User: The target is a RidA family protein, with this sequence: MERKPILDAKTIGPYSPAQKVGNFLFVSGQIGLNPTTGVLENKDIETETKQTLVNLLAILNSAGYDSGDVISTTVYLKDIGDFAAMNAVYASFFQQGNYPTRATVQVAALPKDARVEISAIAYRQHKR

The starting minibinder is: DEEISFEDFLRILREFARQNGLSNGEARRLLQQLLRAAESLDDVDEDDLEFLRNAYEQFAAAA

The predicted pose of the binder on its target:
């Protein structure tokens, strides 16, 4: 099974899906792979989107960020017709009134034939 | 340890853009979105805003 490459601050490589630079965290696009089974959670778009966001949150938390720190996302959809179902799940992951800016783009194909991929940029100023 | 050069910031931003398959135009639009988002934050470092502005100019000049 192929896994999406993980990036670090200096290289593209496995196990580093995010790059922290100063107060910014750049999180590489995530798809709905179940980290335990290695299988894409593609029963339906809702389940696949949930797993994608769970994977994104896990990366944020490991770097010391949370969903409230996300200021920008890009959502890649294989089929724009999935937008409403994706969006319903997406909205539950972020605080109402403090949603990140978002771009949603339809694409021809995604890794492992995924229906959705989400990348994110987070910001948290570390106080003195 | 907490100070990052603009060159390091730009390098990582370019890596992110390449990793996500962004054209220069797409990266410029992302930076515009980031600037708007960062400018609306109550607690944003002005040096970080300057990094975003300078990065935006780098991608705009390439167009």
């Amino acid at each position: 099974m192929e896994r999406k490459p993980i990036l670090d601050a200096k290289t593209i490589g496995p196990y580093s899906p995010a790059q922290k630079v100063g107060n910014f965290l750049f999180v590489s696009g995530q798809i709905g792979l179940n980290p335990t089974t290695g299988v894409l959670e593609n029963k339906d778009i809702e389940t696949e989107t949930k797993q994608t966001l769970v994977n994104l949150l896990a990366i944020l938390n490991s770097a010391g960020y949370d969903s409230g720190d996300v200021i920008s996302t890009t959502v890649y959809l294989k089929d724009i017709g999935d937008f409403a179902a994706m969006n319903a799940v997406y909205a539950s992951f972020f605080q109402q009134g403090n949603y990140p800016t978002r771009a949603t783009v339809q694409v021809a194909a995604l890794p492992k034939d995924a229906r959705v991929e989400i990348s994110a940029i987070a910001y948290r100023q570390h106080k003195r | 340890d907490e100070e990052i050069s603009f060159e390091d910031f730009l390098r990582i931003l370019r890596e992110f853009a390449r990793q996500n398959g962004l054209s220069n135009g797409e990266a410029r639009r992302l930076l515009q979105q980031l600037l708007r988002a960062a400018e609306s934050l109550d607690d944003v470092d002005e040096d970080d805003l300057e990094f975003l502005r300078n990065a935006y100019e780098q991608f705009a000049a390439a167009a």

Expert: Every structure and every effect on binding discussed here is predicted by computation, not measured.

User: What happens with Q19E, D45N and D48F in the binder?

Expert: The design ranks far worse than the start, our baseline, and has no reliable pose. Originally, binder Q19 hydrogen-bonds to target S28, the backbone of D45 to target Y123 and Q125, and D48 to target N23 and Y123. Phenylalanine cannot make those last bonds, which may contribute.

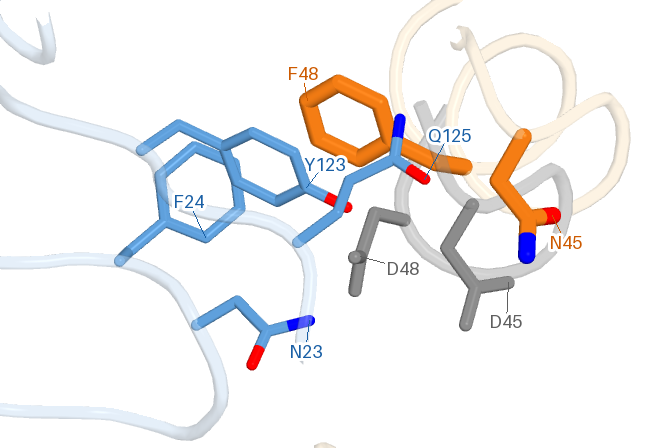
D48F and D45N by target N23, F24, Y123 and Q125, with old side chains gray, new ones orange and target residues blue. Only one of the repeated predictions is pictured each time, with dashes for its possible hydrogen bonds; some don't hold up in repeat predictions, and the text doesn't count them.

User: How about I4L, F9I, Q19H and L52F?

Expert: Predicted binding is far worse, and the placement is uncertain. In the baseline, I4, F9 in helix 1 and L52 in helix 3 together cover the target's hydrophobic V21, F24 and F26. Reshaping them all may spoil that fit, though Q19H could also matter.

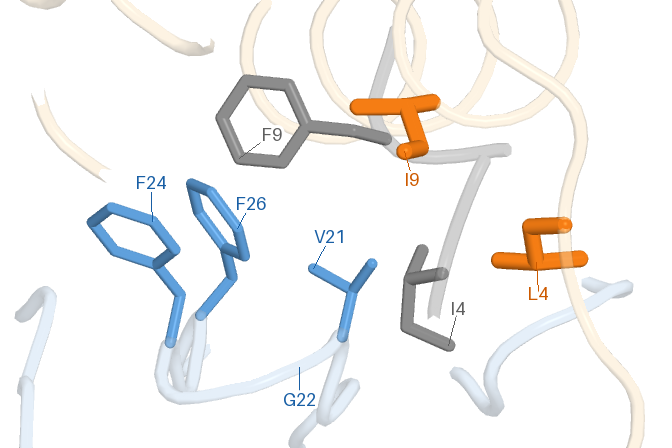
I4L and F9I, overlaid on the baseline pose, near target V21, F24 and F26.

User: And L34Q with A37L, in helix 2?

Expert: This pair ranks far worse, with no dependable pose. Both original residues rest on target I71, and L34 also on I121. A polar amide and a bulkier neighbour may suit that nonpolar surface poorly.

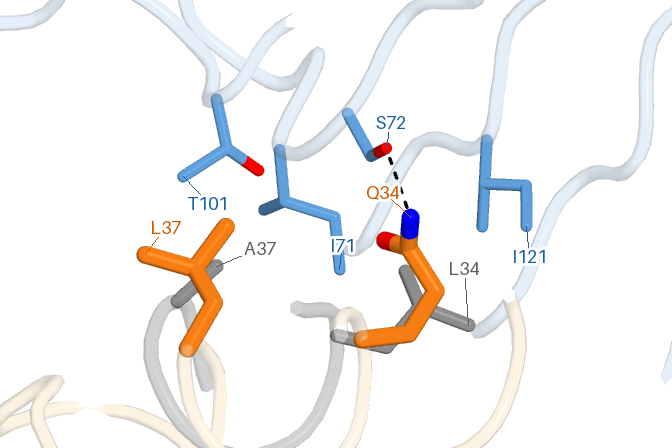
L34Q and A37L beside target I71 and I121.

User: What do F9Q and L52A do?

Expert: The ranking is about unchanged, and the baseline stays. Q9 keeps target V21 but gives up F24 and F26, while A52 leaves F24. The binder shifts, bringing its F16 against target Q19 and S28 and its L30 against F26, which may compensate.

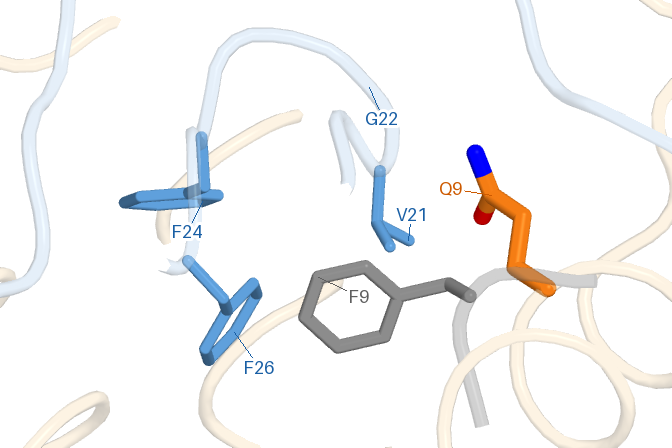
F9Q near target V21, F24 and F26.

User: What about F9Y, R11I and L30Q?

Expert: Together they are predicted to bind far worse. In a shifted pose, Y9 loses target F24, and I11 has no lasting contact. Q30, in helix 2, trades packing on target I121 for hydrogen bonds to T74 and Y76, which perhaps do not repay the lost hydrophobic contact.

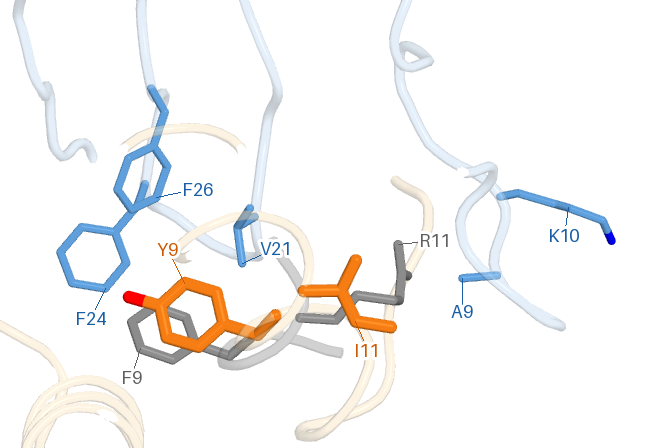
F9Y and R11I with target K10, V21, F24 and F26.

User: How do R18E and L30Y fare?

Expert: They rank worse. Position 18, in helix 1, stays off the target, and Y30 lies against target I121 as leucine did. The contacts leave the drop unexplained.

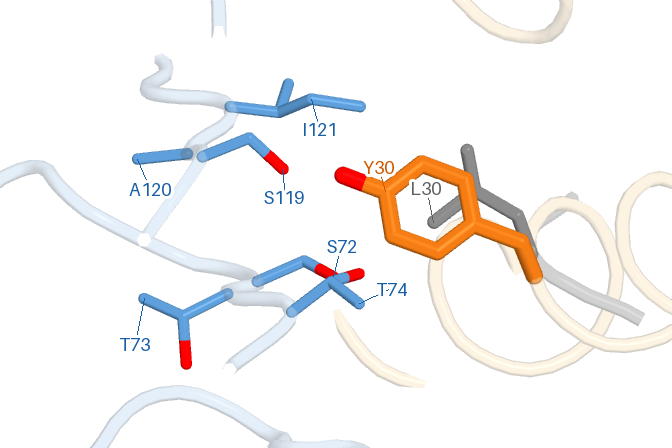
L30Y near target T74, S119 and I121.

User: And I12L, L13Y and L22Q?

Expert: The design ranks far worse. In helix 1, I12 sits against target Q19 and V21, whereas L12 only grazes that glutamine. Y13 keeps target F26 and loop residue Q22 gains a hydrogen bond to target Y76, but binder L30 leaves I121. The lost packing may outweigh the new bond.

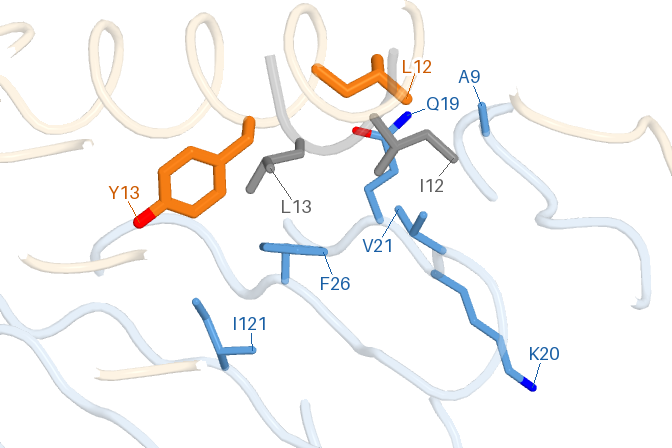
I12L and L13Y by target Q19, V21 and F26.

User: What comes of E15T with L34D?

Expert: It is predicted to bind worse. T15, in helix 1, loses a faint contact with target Q19. D34 hydrogen-bonds to target S72 and keeps I121 but loses I71. The binder moves, giving up some packing on target V21 and F24, possibly to accommodate a charge beside hydrophobic residues.

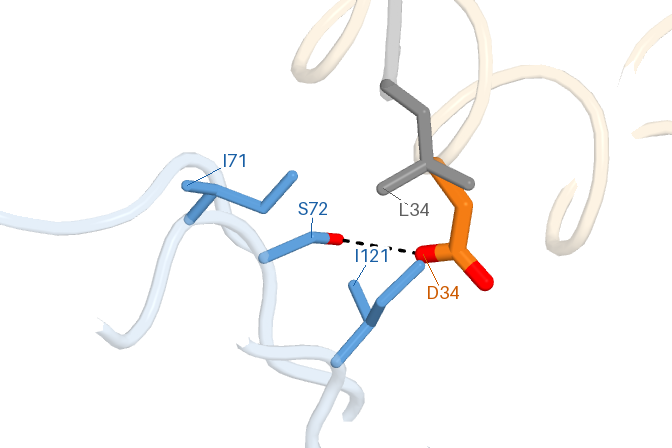
L34D with target I71, S72 and I121.

User: What about R18P, L30M, Q33K and L34M?

Expert: This set ranks far worse. The pose shifts, and although K33 meets target T101, M30 loses I121 and M34 loses I71. Proline may also disrupt helix 1, since it lacks a backbone NH.

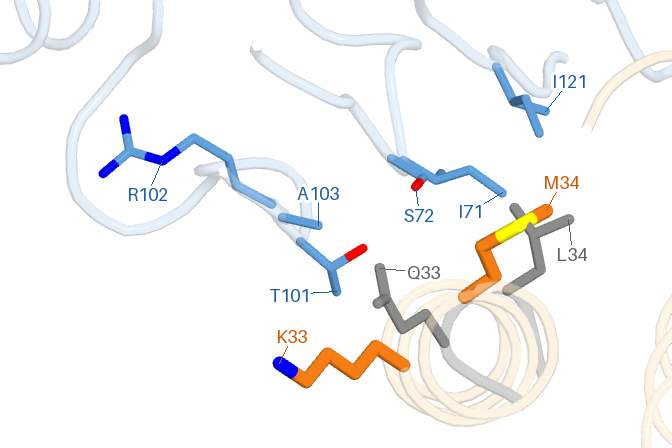
L34M and Q33K near target I71, T101 and I121.

User: And I4S, R11V, L22W and D43L?

Expert: Far worse binding is predicted, without a trustworthy pose. Serine offers less than I4 for packing on target V21, and leucine cannot replace the side-chain hydrogen bonding of loop residue D43, which contacts target Q125. Either might matter, as might the other mutations.

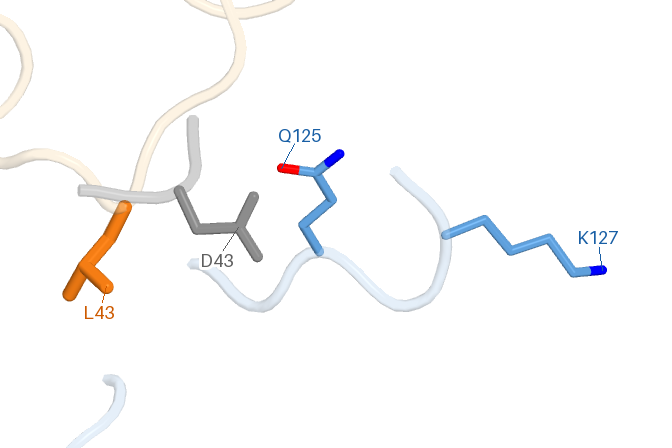
D43L beside target Q125 and K127.

User: How do D8E, Q33R, A38L and D45E do?

Expert: The design ranks better and becomes the baseline. A38, in helix 2, had no stable contact, but leucine reaches target F24 and Y123, a natural match for aromatic rings. E8 and R33 touch the target only lightly, and E45 keeps the backbone bond to Y123. Binder N20 gains hydrogen bonds to target Y76 and S119, while binder A37 and L41 ease off I71. L38 is a plausible contributor, but its effect is not isolated.

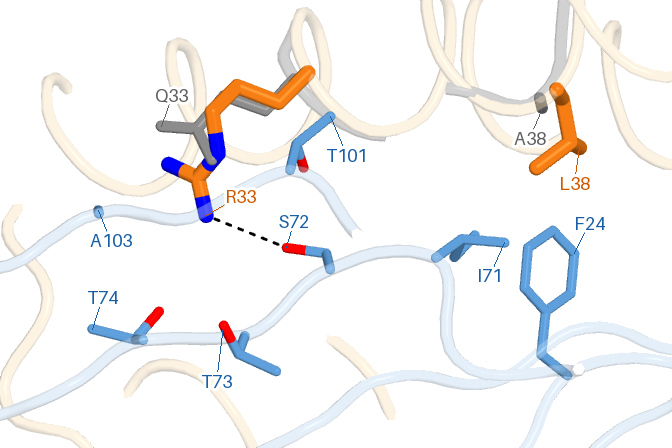
Q33R and A38L with target F24, I71, T74 and T101.

User: From there, what about N20D, R33M, L38I and L52I?

Expert: They rank far worse. D20, in helix 1, still bonds to target Y76 and S119, but loses its backbone bond to Y76. I38 exchanges target Y123 for I71, M33 meets T101, and I52 keeps F24. These modest changes do not clearly explain so large a fall.

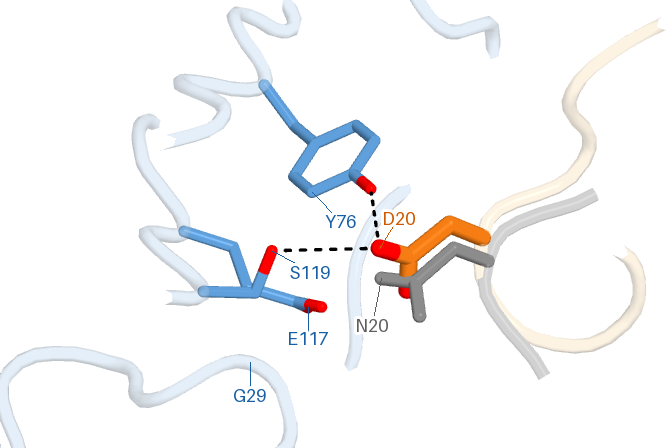
N20D near target G29, Y76 and S119.

User: And F9Y, L38H, D48E and L52Q?

Expert: The prediction is far worse binding, with no convincing pose. All the replaced residues contact target F24 in the baseline, so more polar surroundings may disfavor that ring. The longer E48 might also miss target N23 and Y123.

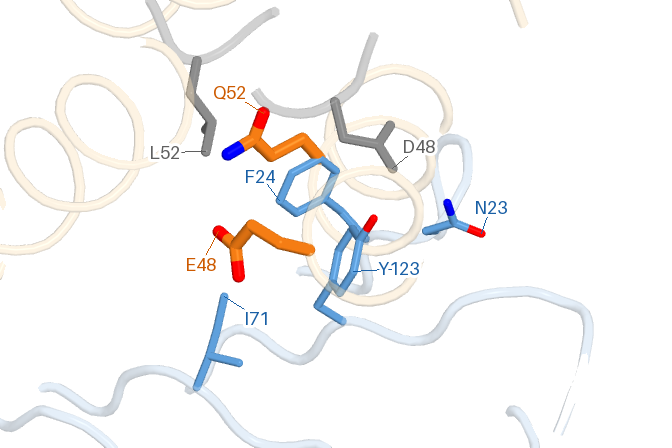
D48E and L52Q, overlaid on the baseline pose, by target N23, F24 and Y123.

User: What do F9H and R33F give?

Expert: A design that ranks far worse. The binder shifts, H9 holds target V21 without F24 or F26, and F33 only brushes T101. Q9 lost the same rings without a net penalty, so that loss alone is an incomplete explanation.

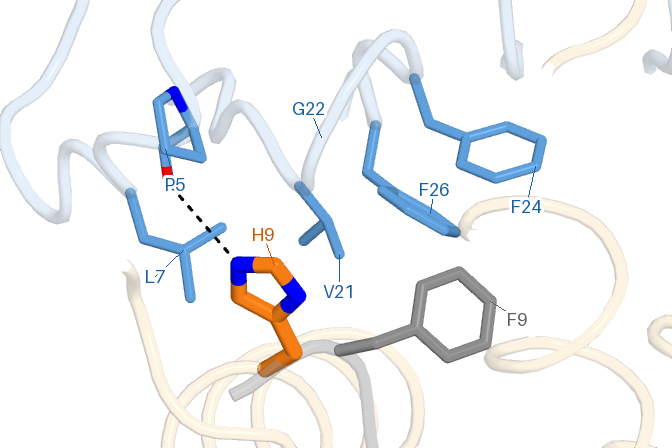
F9H with target V21, F24 and F26.

User: How about L22H, L38K and L52N?

Expert: This combination ranks far worse and cannot be placed reliably. It puts a charge and an amide where leucines covered target F24, probably a poor trade. L22 had only grazed target Y76.

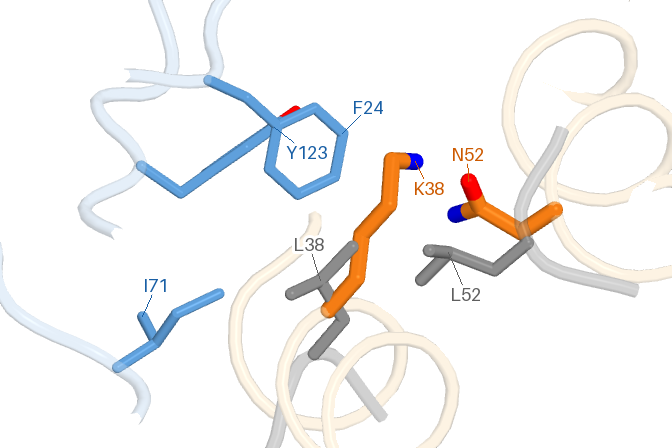
L38K and L52N near target F24, I71 and Y123.

User: And F9V, F16L, L38A and E45D?

Expert: They are predicted to bind far worse. V9 and A38 hardly reach the target, and L16 keeps target F26 but loses S119 and I121. D45 retains its backbone bond. The pose shifts and binder R33 gains hydrogen bonds to target T73 and T74, apparently too little to offset the thinner hydrophobic cover.

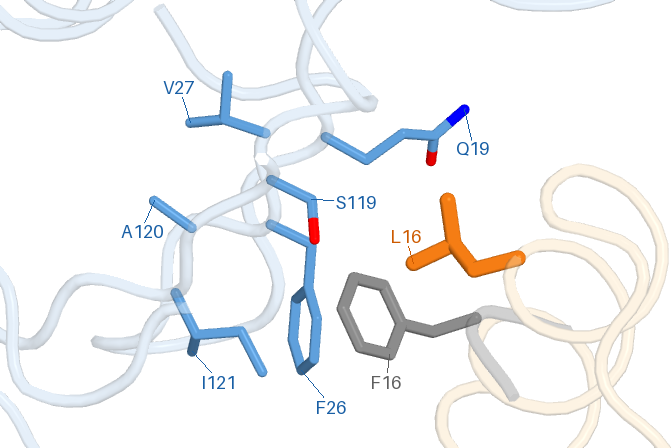
F16L beside target F26, S119 and I121.

User: What about F16V, A37E and L38M?

Expert: The result ranks far worse. V16 loses target S119 and I121, and binder Q19 loses its bond to target S28. M38 keeps target F24 and Y123 and adds I71, while E37 meets I71 and T101. The smaller residue at 16 or the charge against I71 could be responsible.

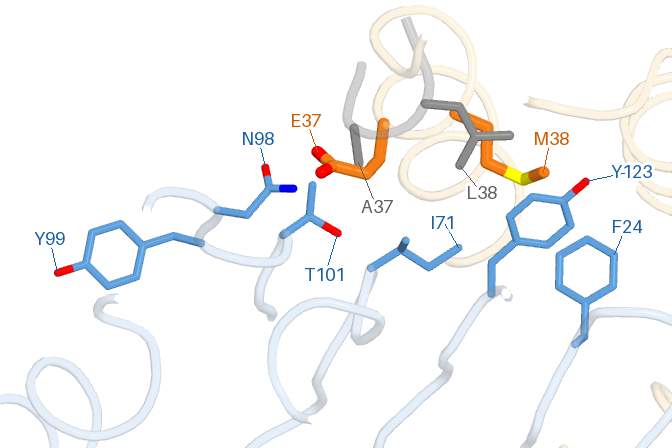
L38M and A37E with target F24, I71, T101 and Y123.

User: How do I12V and L41M fare?

Expert: This pair is predicted to bind better and is carried forward. V12 keeps target Q19, V21 and F26, and loop residue M41 keeps Y123. Binder R33 gains a hydrogen bond to target T74, and binder N20 swaps bonds to Y76 and S119 for one to the G29 backbone. The gain may reflect subtly different seating.

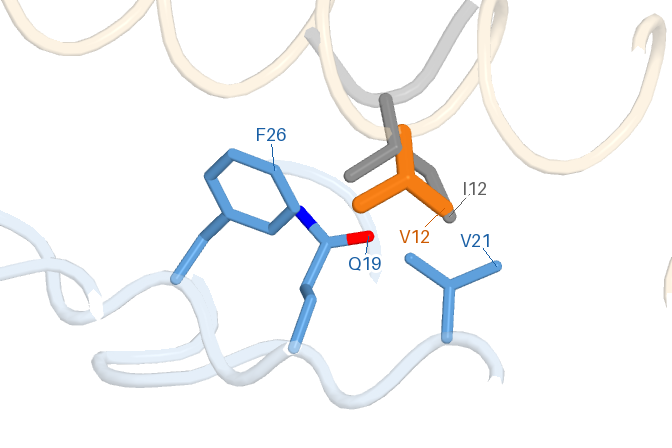
I12V against target Q19, V21 and F26.

User: And D1S, E2S and L34A?

Expert: The design ranks better and becomes the baseline. Neither terminal position contacts the target steadily. A34 only skims target I71 and I121, and binder F16 leaves I121, but binder N20 gains a hydrogen bond to target S28 and R33 settles against A103. A small residue at 34 may let the helices seat differently, though removing the terminal negative charges could also help.

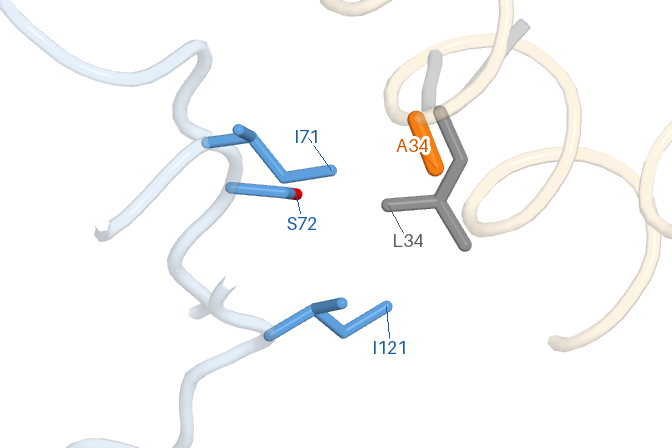
L34A near target I71, S72 and I121.

User: Which design is best overall?

Expert: That last one, which ranks far better than the start and has a confidently predicted interface. It carries D1S, E2S, D8E, I12V, Q33R, L34A, A38L, L41M and D45E: SSEISFEEFLRVLREFARQNGLSNGEARRLLQRALRALESMDDVEEDDLEFLRNAYEQFAAAA

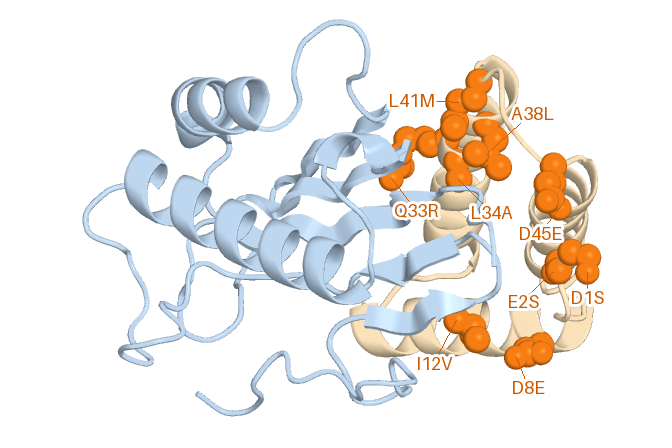
The final complex, with the target pale blue, the binder pale orange and side chains that differ from the start as orange spheres.

User: So what does this target want from a binder?

Expert: The predictions favor hydrophobic cover across its strands, bordered by hydrogen bonds. Binder I4, F9, V12, L13 and F16 cover target V21, F24 and F26. L38 and L52 also meet target F24, while L30 covers I121 and A37 and L38 cover I71. The favored design has leucine at 38, phenylalanine at 16, and small nonpolar residues at 12 and 34. F9 and L52 are less clearly required, since replacing both with glutamine and alanine is roughly neutral.

Around the edge, the predictions favor polar partners: binder Q19 and N20 for target S28 and G29, R33 for T74, D43 for Q125, the backbone at 45 for Y123, and D48 for N23 and Y123.

They lean against polar or charged residues at 34, 37 and 38, shrinking F16, replacing L30 or D48, and proline in helix 1. Extra hydrogen bonds often accompany a worse ranking when packing is lost. Since every design combines mutations, these preferences remain inferences.